Design review: a nanobody against the phage lambda head decoration protein D

The target is bacteriophage lambda head decoration protein D, here from Hyphomicrobiales.

Target sequence: MSLGRQNALQVIHYLRIKVNFNDAGIASGVGKQWLPKGALILGTDVYIGAVFNAATTNVLLVGTVGDANNLIVAAGDVDETAVALTKGIKPTGAALGPLAAPKQVQVTYTQTGTAATAGTATIVIAYVPDNDQ

Starting nanobody, with residues in both chains numbered sequentially as shown: QVKLEESGGGLVQAGRSLRLSCAASEHLDSFAKVGWFRQAPGKERESVAVIYVKTGRTSYADSVKGRFTISRDNAKKTLYLQMNSLKPEDTAVYYCAALGRYYYPQYSWGQGTQVTVSS

Co-folded model of the target and the binder:
């Protein structure tokens, strides 16, 4: 039931997530922090702090557990092989618009060729919660 | 299925140039990445040059920086690799590759074109 007023805590919230190339399970996806039901993702920034250096391919994806693994950060949104900050990556699909349910952020890194010996990313998801009660 | 066809390979003397072409069956803007890889005998396939389609940014392997240039012609659905100052160690089968946006990881590969650099 909505009383026609907002909560006092209408601020932008951030999830800040760090991953390393060798985090356990990262090739299949690692679950990270949660976004609440109704969250509206405003954009995602990705800082590559150390280049992902597998010999043939390096692909970093961000999604939510139970959905496609690329709806927050898709292939080609970042250059995994250069130190840089990429700002303002827009969500797609089920991650576009207010979330229908609480969702756990999932980060996937896959590689081919001689295995990576380095790679770090810091992922910042900016969102607003649903406070229209 | 995306189809990629390389051309332009051959035998060339060290110090000379060669230009590879890759014709794609789909518009290049439909991909996340497009690029060139190579595989020398007894070695694993390695990245040579990549275009990040959304931004247009390019990336090169250290061994080819300053000598190779990747480019594209969207109207012709064609990816190019200009290879200057060729060395015998550039001898390899060169593959055109494209990474799709929708499935992870989904690279499409061409059949390869042989480049042989003689001293």
């Amino acid at each position: 039931m909505s009383l026609g007023r907002q909560n006092a805590l209408q601020v932008i919230h951030y999830l800040r997530i760090k991953v390393n190339f060798n985090d356990a399970g990262i090739a299949s996806g690692v679950g990270k922090q949660w976004l609440p039901k109704g969250a509206l993702i405003l954009g995602t920034d990705v800082y590559i702090g150390a280049v992902f250096n597998a010999a043939t391919t390096n692909v970093l994806l961000v999604g939510t557990v139970g959905d496609a693994n690329n709806l927050i950060v898709a292939a080609g949104d970042v250059d995994e092989t250069a130190v840089a900050l990429t700002k303002g990556i827009k969500p797609t699909g089920a991650a576009l618009g207010p979330l229908a349910a609480p969702k756990q952020v999932q980060v996937t890194y896959t590689q081919t060729g001689t295995a990576a010996t380095a790679g770090t990313a810091t992922i910042v998801i900016a969102y607003v919660p649903d406070n229209d009660q | 299925q995306v189809k990629l066809e390389e051309s332009g390979g051959g035998l060339v003397q060290a110090g000379r140039s060669l230009r590879l072409s890759c014709a794609a069956s789909e518009h290049l803007d439909s991909f996340a990445k497009v690029g060139w890889f190579r595989q020398a005998p007894g070695k694993e396939r390695e990245s040579v040059a990549v275009i990040y389609v959304k931004t247009g940014r390019t990336s090169y392997a250290d061994s080819v920086k300053g000598r190779f240039t990747i480019s594209r012609d969207n109207a012709k659905k064609t990816l190019y690799l200009q290879m200057n100052s060729l060395k015998p160690e550039d001898t390899a089968v060169y593959y055109c590759a494209a990474l799709g946006r929708y499935y992870y990881p989904q690279y499409s590969w061409g059949q390869g074109t042989q480049v042989t650099v003689s001293s």

Every structure and every binding outcome below was computed from models of the two proteins together; none was measured.

The first candidate carried p.Ala32Leu. Binding to the target after this substitution: reduced, by prediction, and by a large margin. Ala32, in CDR1, had packed against target Ala75. With Leu32 the model settled on no trustworthy placement, so the new contacts cannot be read. The larger side chain may have been too bulky for this spot. Ala32 stayed.

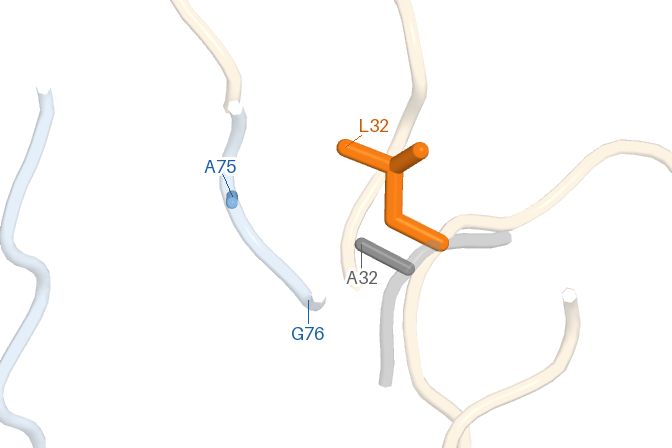
Close-up of p.Ala32Leu near target Ala75 and Gly76, with the old side chain gray, the new one orange and the target's residues blue. Here and below, any dashes link polar atoms that lie close in one sampled model; the text goes by what most predictions agree on, which may be fewer bonds.

Next came p.Tyr102Asp, on the unchanged starting design. If the binder undergoes this substitution, its complex with the target is predicted to form more readily. Residue 102, in CDR3, made only marginal contact with target Asn70, both as Tyr and as Asp. The differences lay in CDR2 and CDR1: Lys33 and Tyr52 now packed on Gly76, and Ser59 hydrogen-bonded to Asp79. The contacts at 102 itself do not explain the gain, so any effect may be indirect. Asp102 was carried forward.

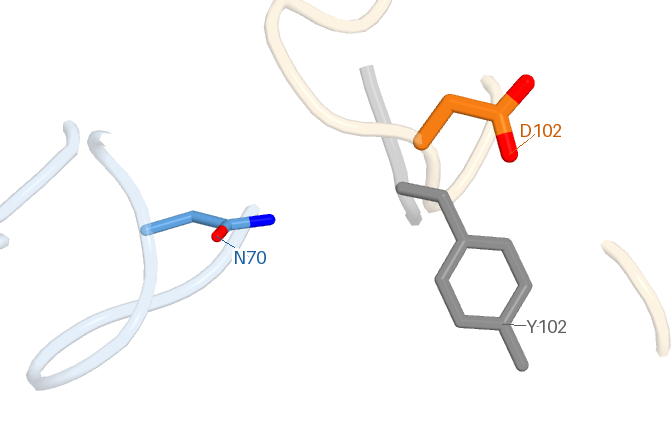
Close-up of p.Tyr102Asp beside target Asn70.

Bearing the p.Tyr107Arg substitution, the binder was predicted to bind the target far less strongly. Tyr107, in CDR3, had packed on target Thr57. With Arg107 no reliable arrangement of the complex emerged, leaving no contacts to compare. A plausible reason is that a charged, flexible chain replaced an aromatic ring at a packing position. Tyr107 was kept.

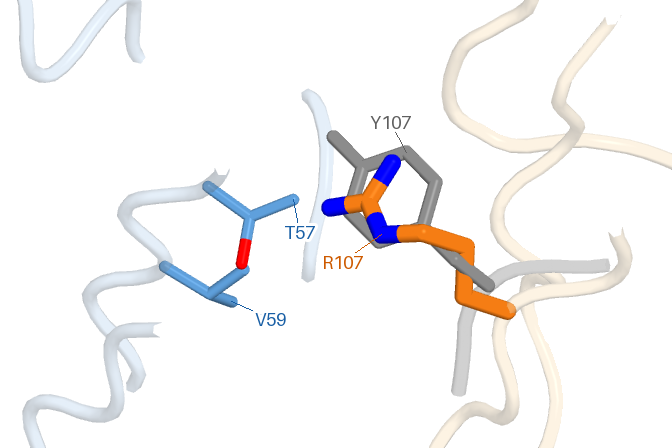
Close-up of p.Tyr107Arg near target Thr57 and Val59.

Here p.Phe31Leu + p.Tyr52Phe was examined, on the running best with Asp102. Binding to the target was enhanced by the pair, according to the prediction. Residue 31, in CDR1, had no lasting contact with the target before or after. In CDR2, Tyr52 had packed on Gly76 and Asp79 and hydrogen-bonded to Asp79; Phe52 kept the packing but gave up that bond, and the one from Ser59 to Asp79 went too. The contacts do not show why losing polar links would help, and the pair leaves the credit undivided. Both substitutions joined the running best.

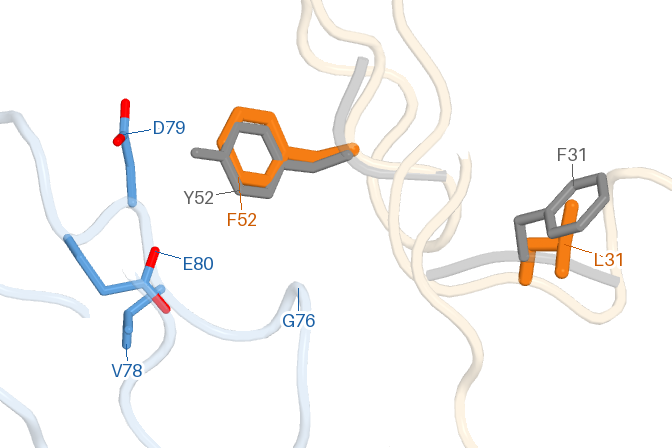
Close-up of p.Tyr52Phe and p.Phe31Leu with target Gly76, Val78, Asp79 and Glu80.

Predicted affinity annotation (p.Ala32Ser + p.Pro105Trp): decline from the running best. Ser32 still packed on Ala75 and added a side-chain hydrogen bond to that residue's backbone. In CDR3, Pro105 had packed on Leu61 and Ala75; Trp105 reached Val59, Leu61, Asn69 and Thr110, with a hydrogen bond to Thr110, but left Ala75. Lys33 lost its packing on Gly76 and Tyr104 its packing on Asn69. The large Trp may have displaced these neighbors, though the pair cannot be separated. Neither change was kept.

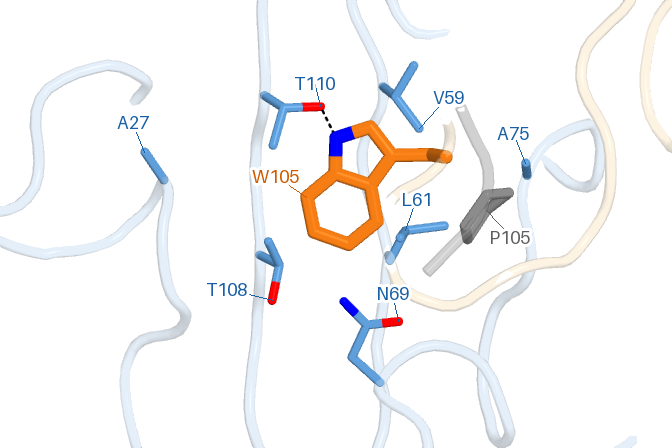
Close-up of p.Pro105Trp among target residues including Val59, Leu61, Asn69, Ala75 and Thr110.

Mutant p.Tyr107Ala; target binding diminished, the model predicted. The ring of Tyr107 had packed on Thr57, and Ala107 kept no lasting contact there. Two framework residues, Phe37 and Trp109, also stopped packing on Thr57. The likely reason is size: a methyl group is too small to fill the space the ring had occupied. Tyr107 remained in the running best.

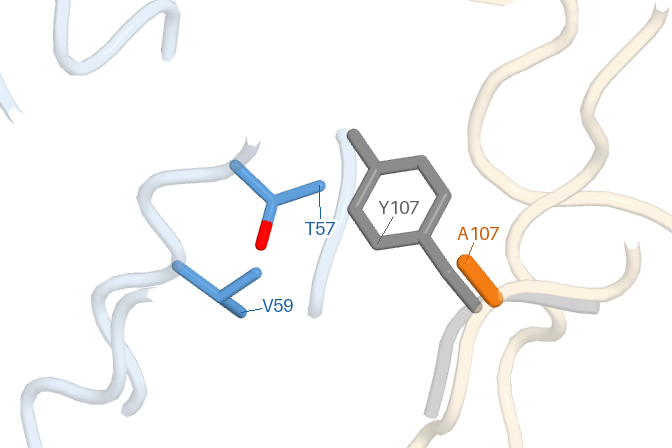
Close-up of p.Tyr107Ala near target Thr57 and Val59.

Position 52 was then returned to its original residue with p.Phe52Tyr. Binding to the target after this substitution: reduced, in the model's estimate. Tyr52 packed on Gly76 and Asp79 just as Phe52 had, and regained the hydrogen bond to Asp79. This candidate isolates the hydroxyl group, and the extra bond did not pay for itself. One possible reason is the cost of taking a polar group out of water. Phe52 stayed.

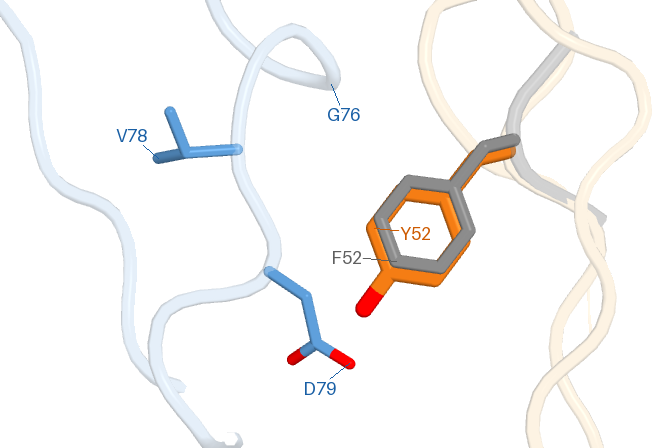
Close-up of p.Phe52Tyr with target Gly76, Val78 and Asp79.

If the binder undergoes p.Phe52His + p.Tyr104Thr, its complex with the target is expected to form far less readily. His52 held on to Asp79 but not Gly76, and Thr104, in CDR3, lost the packing Tyr104 had made on Asn69. Lys33 left Gly76, Phe37 left Thr57, and the backbone hydrogen bond from Arg101 to Asn70 disappeared; Pro105 gained packing on Val59. The smaller, more polar ring at 52 may fit less well, but the two changes cannot be told apart. Both were dropped.

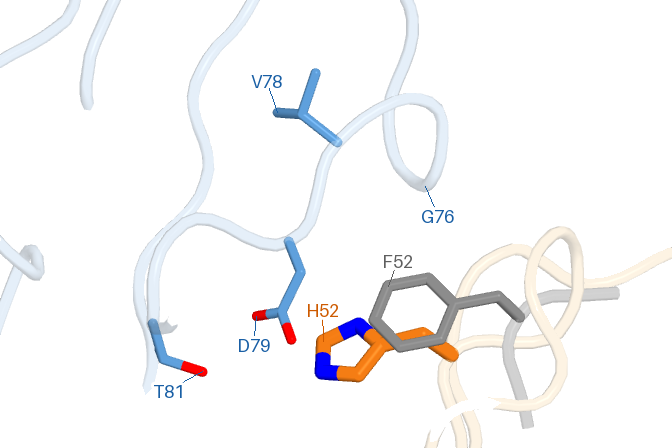
Close-up of p.Phe52His with target Gly76, Val78, Asp79 and Thr81.

Bearing the p.Arg57Gly + p.Tyr104Arg substitutions, the binder was predicted to bind the target less strongly. Arg57, in CDR2, had packed on Asp79 and formed a salt bridge with it; Gly57 has no side chain to do either. Arg104 lost the packing on Asn69. Ser59 hydrogen-bonded to Asp79 in this model. Losing a positive charge opposite Asp79 is a reasonable suspect, but the partner change clouds the inference. The running best was unaltered.

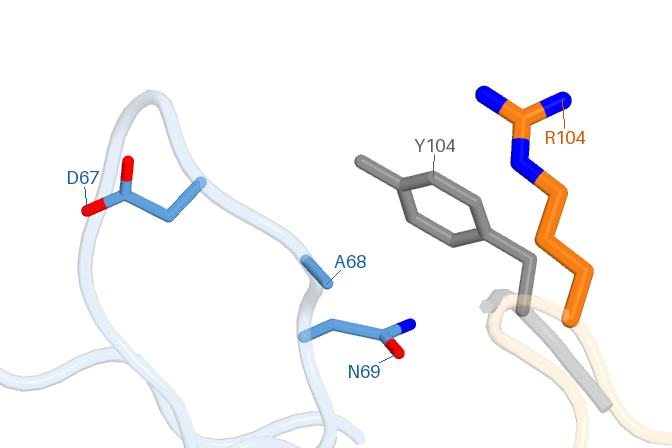
Close-up of p.Tyr104Arg near target Asp67, Ala68 and Asn69.

Here p.Phe52Glu was examined. Predicted binding to the target was strongly diminished by it. Phe52 had packed on Gly76 and Asp79. Glu52 still touched Asp79 but lost Gly76, and it set one negative charge close to another. Repulsion between the two acids, along with the loss of the ring, probably accounts for the fall. Phe52 stayed.

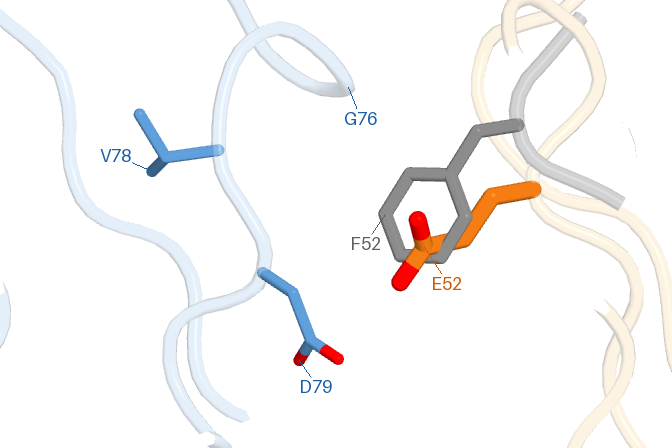
Close-up of p.Phe52Glu with target Gly76, Val78 and Asp79.

Predicted affinity annotation (p.Arg101Gln): no clear departure from the running best. Arg101, in CDR3, had made a backbone hydrogen bond to Asn70, a side-chain hydrogen bond to the backbone of Ala75 and a salt bridge with Asp77. Gln101 retained only the backbone bond. The side-chain contacts therefore seem to contribute little overall, perhaps because holding a flexible, charged chain in place offsets their value. The substitution was not carried forward, and Arg101 remained.

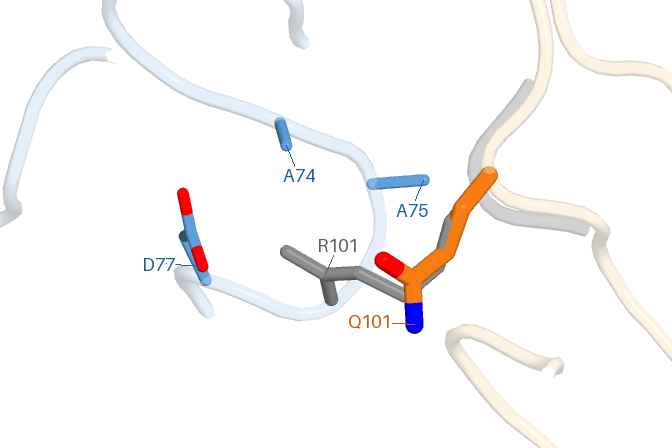
Close-up of p.Arg101Gln near target Ala74, Ala75 and Asp77.

Mutant p.Tyr104Pro + p.Tyr107His; target binding enhanced, by prediction. Pro104 gave up the packing on Asn69, while His107 packed on Thr57 as Tyr107 had. Nearby, Tyr103 now packed on Asn70. His keeps an aromatic ring at 107, which may be why the contact there survived, but the contacts do not show which change brought the gain. Both entered the running best.

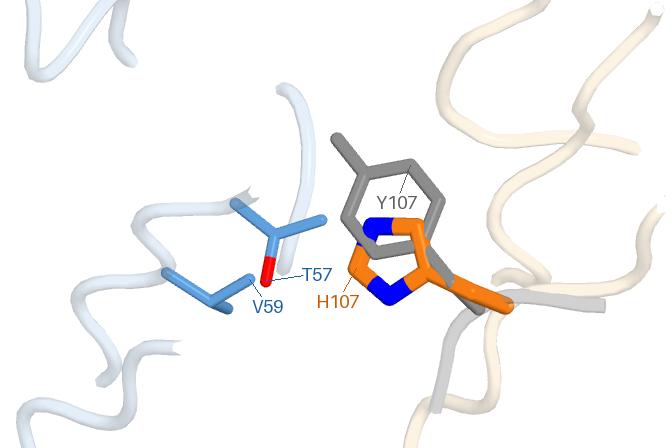
Close-up of p.Tyr107His near target Thr57 and Val59.

The next candidate changed the new residue at 107, with p.His107Ser. Binding to the target after this substitution: reduced, on the model's evidence. His107 had packed on Thr57, whereas Ser107 made no lasting contact, and the framework residue Arg45 stopped packing on Thr56. As with Ala at this position, the side chain was probably too small to hold the surface. His107 was retained.

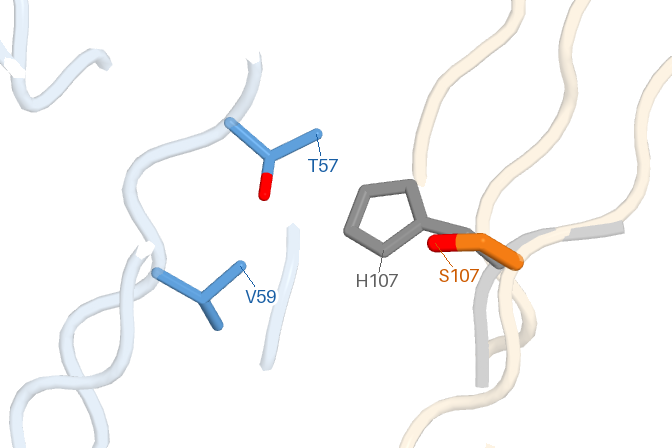
Close-up of p.His107Ser near target Thr57 and Val59.

If the binder undergoes p.Phe52Ala, its complex with the target is predicted to form far less readily. Phe52 had packed on both Gly76 and Asp79; Ala52 merely grazed Gly76. The loss of the ring's bulk and greasy surface is the simplest explanation. Phe52 stayed.

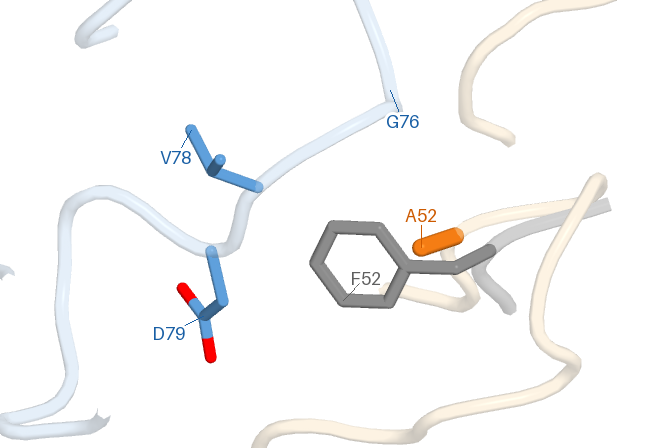
Close-up of p.Phe52Ala with target Gly76, Val78 and Asp79.

Bearing the p.Ala32Met + p.Tyr103Thr substitutions, the binder was predicted to bind the target less strongly. Met32 still packed on Ala75. In CDR3, Tyr103 had packed across Ala68, Asn69 and Asn70; Thr103 replaced that with a hydrogen bond to Asn70. The salt bridge from Lys33 to Glu80 was also lost. The smaller side chain at 103 may have cost packing, but Met32 could share the blame. Neither was kept.

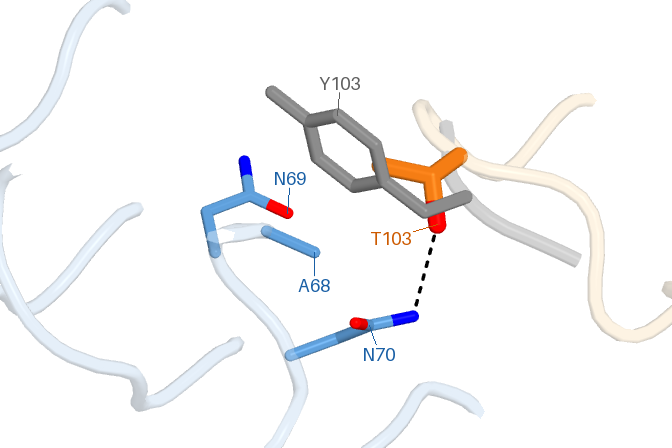
Close-up of p.Tyr103Thr near target Ala68, Asn69 and Asn70.

Here p.Phe52Arg was examined. Binding to the target was, in the prediction, greatly diminished by it. Arg52 packed on Asp79 and formed a salt bridge with it, but lost Gly76, and Arg57 no longer made its own salt bridge with Asp79. One charge pairing had in effect replaced another at the expense of the aromatic packing, which plausibly explains the decline. Phe52 remained.

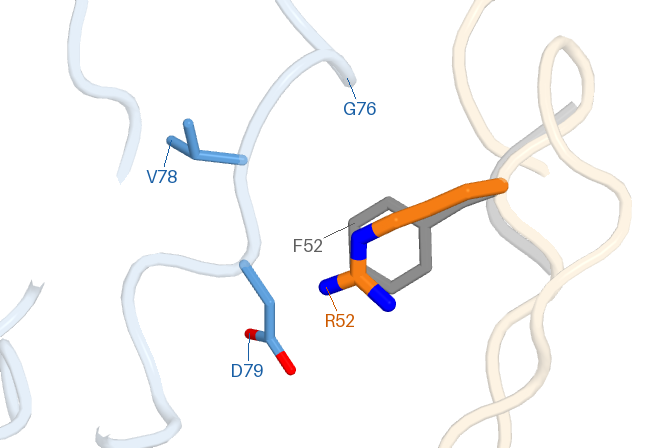
Close-up of p.Phe52Arg with target Gly76, Val78 and Asp79.

Predicted affinity annotation (p.Ala32Glu + p.Phe52Val): steep decline from the running best. Glu32 exchanged packing on Ala75 for packing on Gly76 and a side-chain hydrogen bond to its backbone. Val52 kept Gly76 but lost Asp79. Lys33 gained hydrogen bonds to the backbones of Ala75 and Val78, while Arg57 lost its salt bridge with Asp79 and Pro105 its packing on Ala75. Val is greasy but not aromatic, which may matter at 52, though the joint change prevents a firm assignment. Both were rejected.

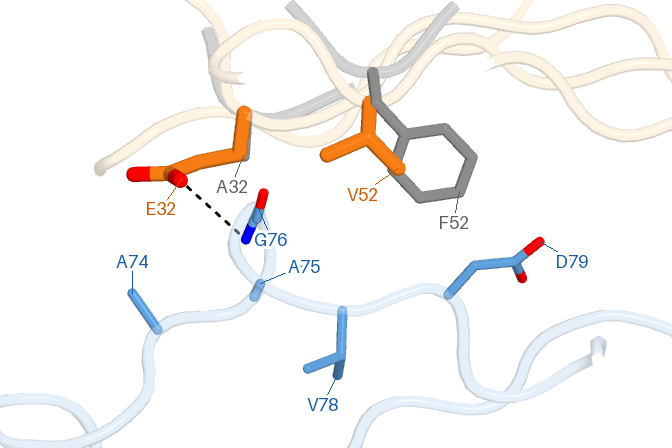
Close-up of p.Phe52Val and p.Ala32Glu near target Ala74, Ala75, Gly76, Val78 and Asp79.

Mutant p.Phe52Tyr + p.Lys54Arg; target binding diminished, the model predicted. Tyr52 kept the packing on Gly76 and Asp79 and added the hydrogen bond to Asp79. Arg54, in CDR2, preserved the salt bridge with Asp77 that Lys54 had made. Pro105 lost its packing on Ala75. Since Tyr52 alone had also lowered predicted binding, the decline need not involve Arg54. The running best stood.

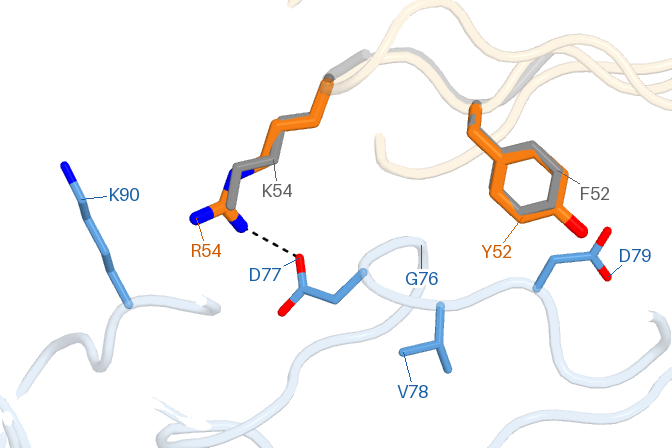
Close-up of p.Phe52Tyr and p.Lys54Arg with target Gly76, Asp77, Val78, Asp79 and Lys90.

The overall best design was therefore the one carrying p.Phe31Leu + p.Tyr52Phe + p.Tyr102Asp + p.Tyr104Pro + p.Tyr107His, predicted to bind far better than the starting nanobody.

Best design: QVKLEESGGGLVQAGRSLRLSCAASEHLDSLAKVGWFRQAPGKERESVAVIFVKTGRTSYADSVKGRFTISRDNAKKTLYLQMNSLKPEDTAVYYCAALGRDYPPQHSWGQGTQVTVSS

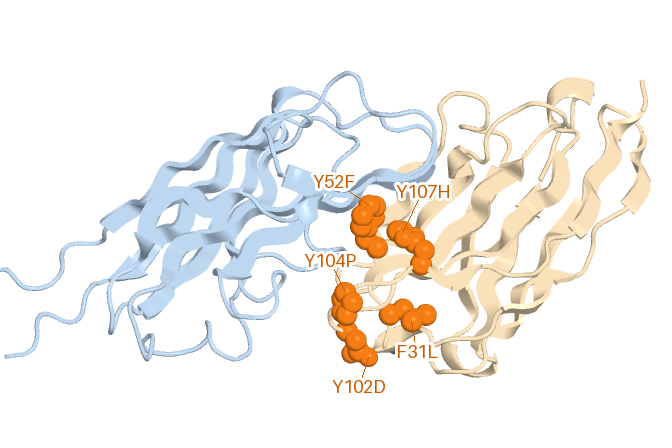
The whole final complex, target pale blue and binder pale orange, with the side chains that differ from the start shown as orange spheres.

For this target, the predictions favor a binder with Phe at 52, packed on target Gly76 and Asp79. Tyr was worse there even with an added hydrogen bond, and Ala, Glu and Arg were much worse; His and Val also fell far behind, though each came with a second change. Position 107 favors an aromatic ring against Thr57: His or Tyr served, while Ala, Ser and especially Arg did not. At 32, small Ala against Ala75 is the safest choice. Leu alone was much worse, and Ser, Met and Glu appeared only in losing pairs.

Around these sit basic residues facing the target's acids: Lys33 with Glu80, Lys54 with Asp77 and Arg57 with Asp79. They are worth keeping, although none was tested alone. Tyr103, over Ala68, Asn69 and Asn70, and Pro105, against Leu61 and Ala75, also look worth keeping, with the same doubt. Position 101 tolerates Gln as well as Arg, and the contact of Tyr104 with Asn69 seems dispensable, since Pro104 was part of a better design. The framework residues Phe37, Glu44, Arg45 and Trp109 cover Ala55, Thr56, Thr57 and Thr114 and were never varied, so their worth is inferred from contacts only. Above all, the predictions warn against trading aromatic packing at 52 or 107 for charge or a much smaller side chain, and against assuming that an extra hydrogen bond or salt bridge will repay the loss.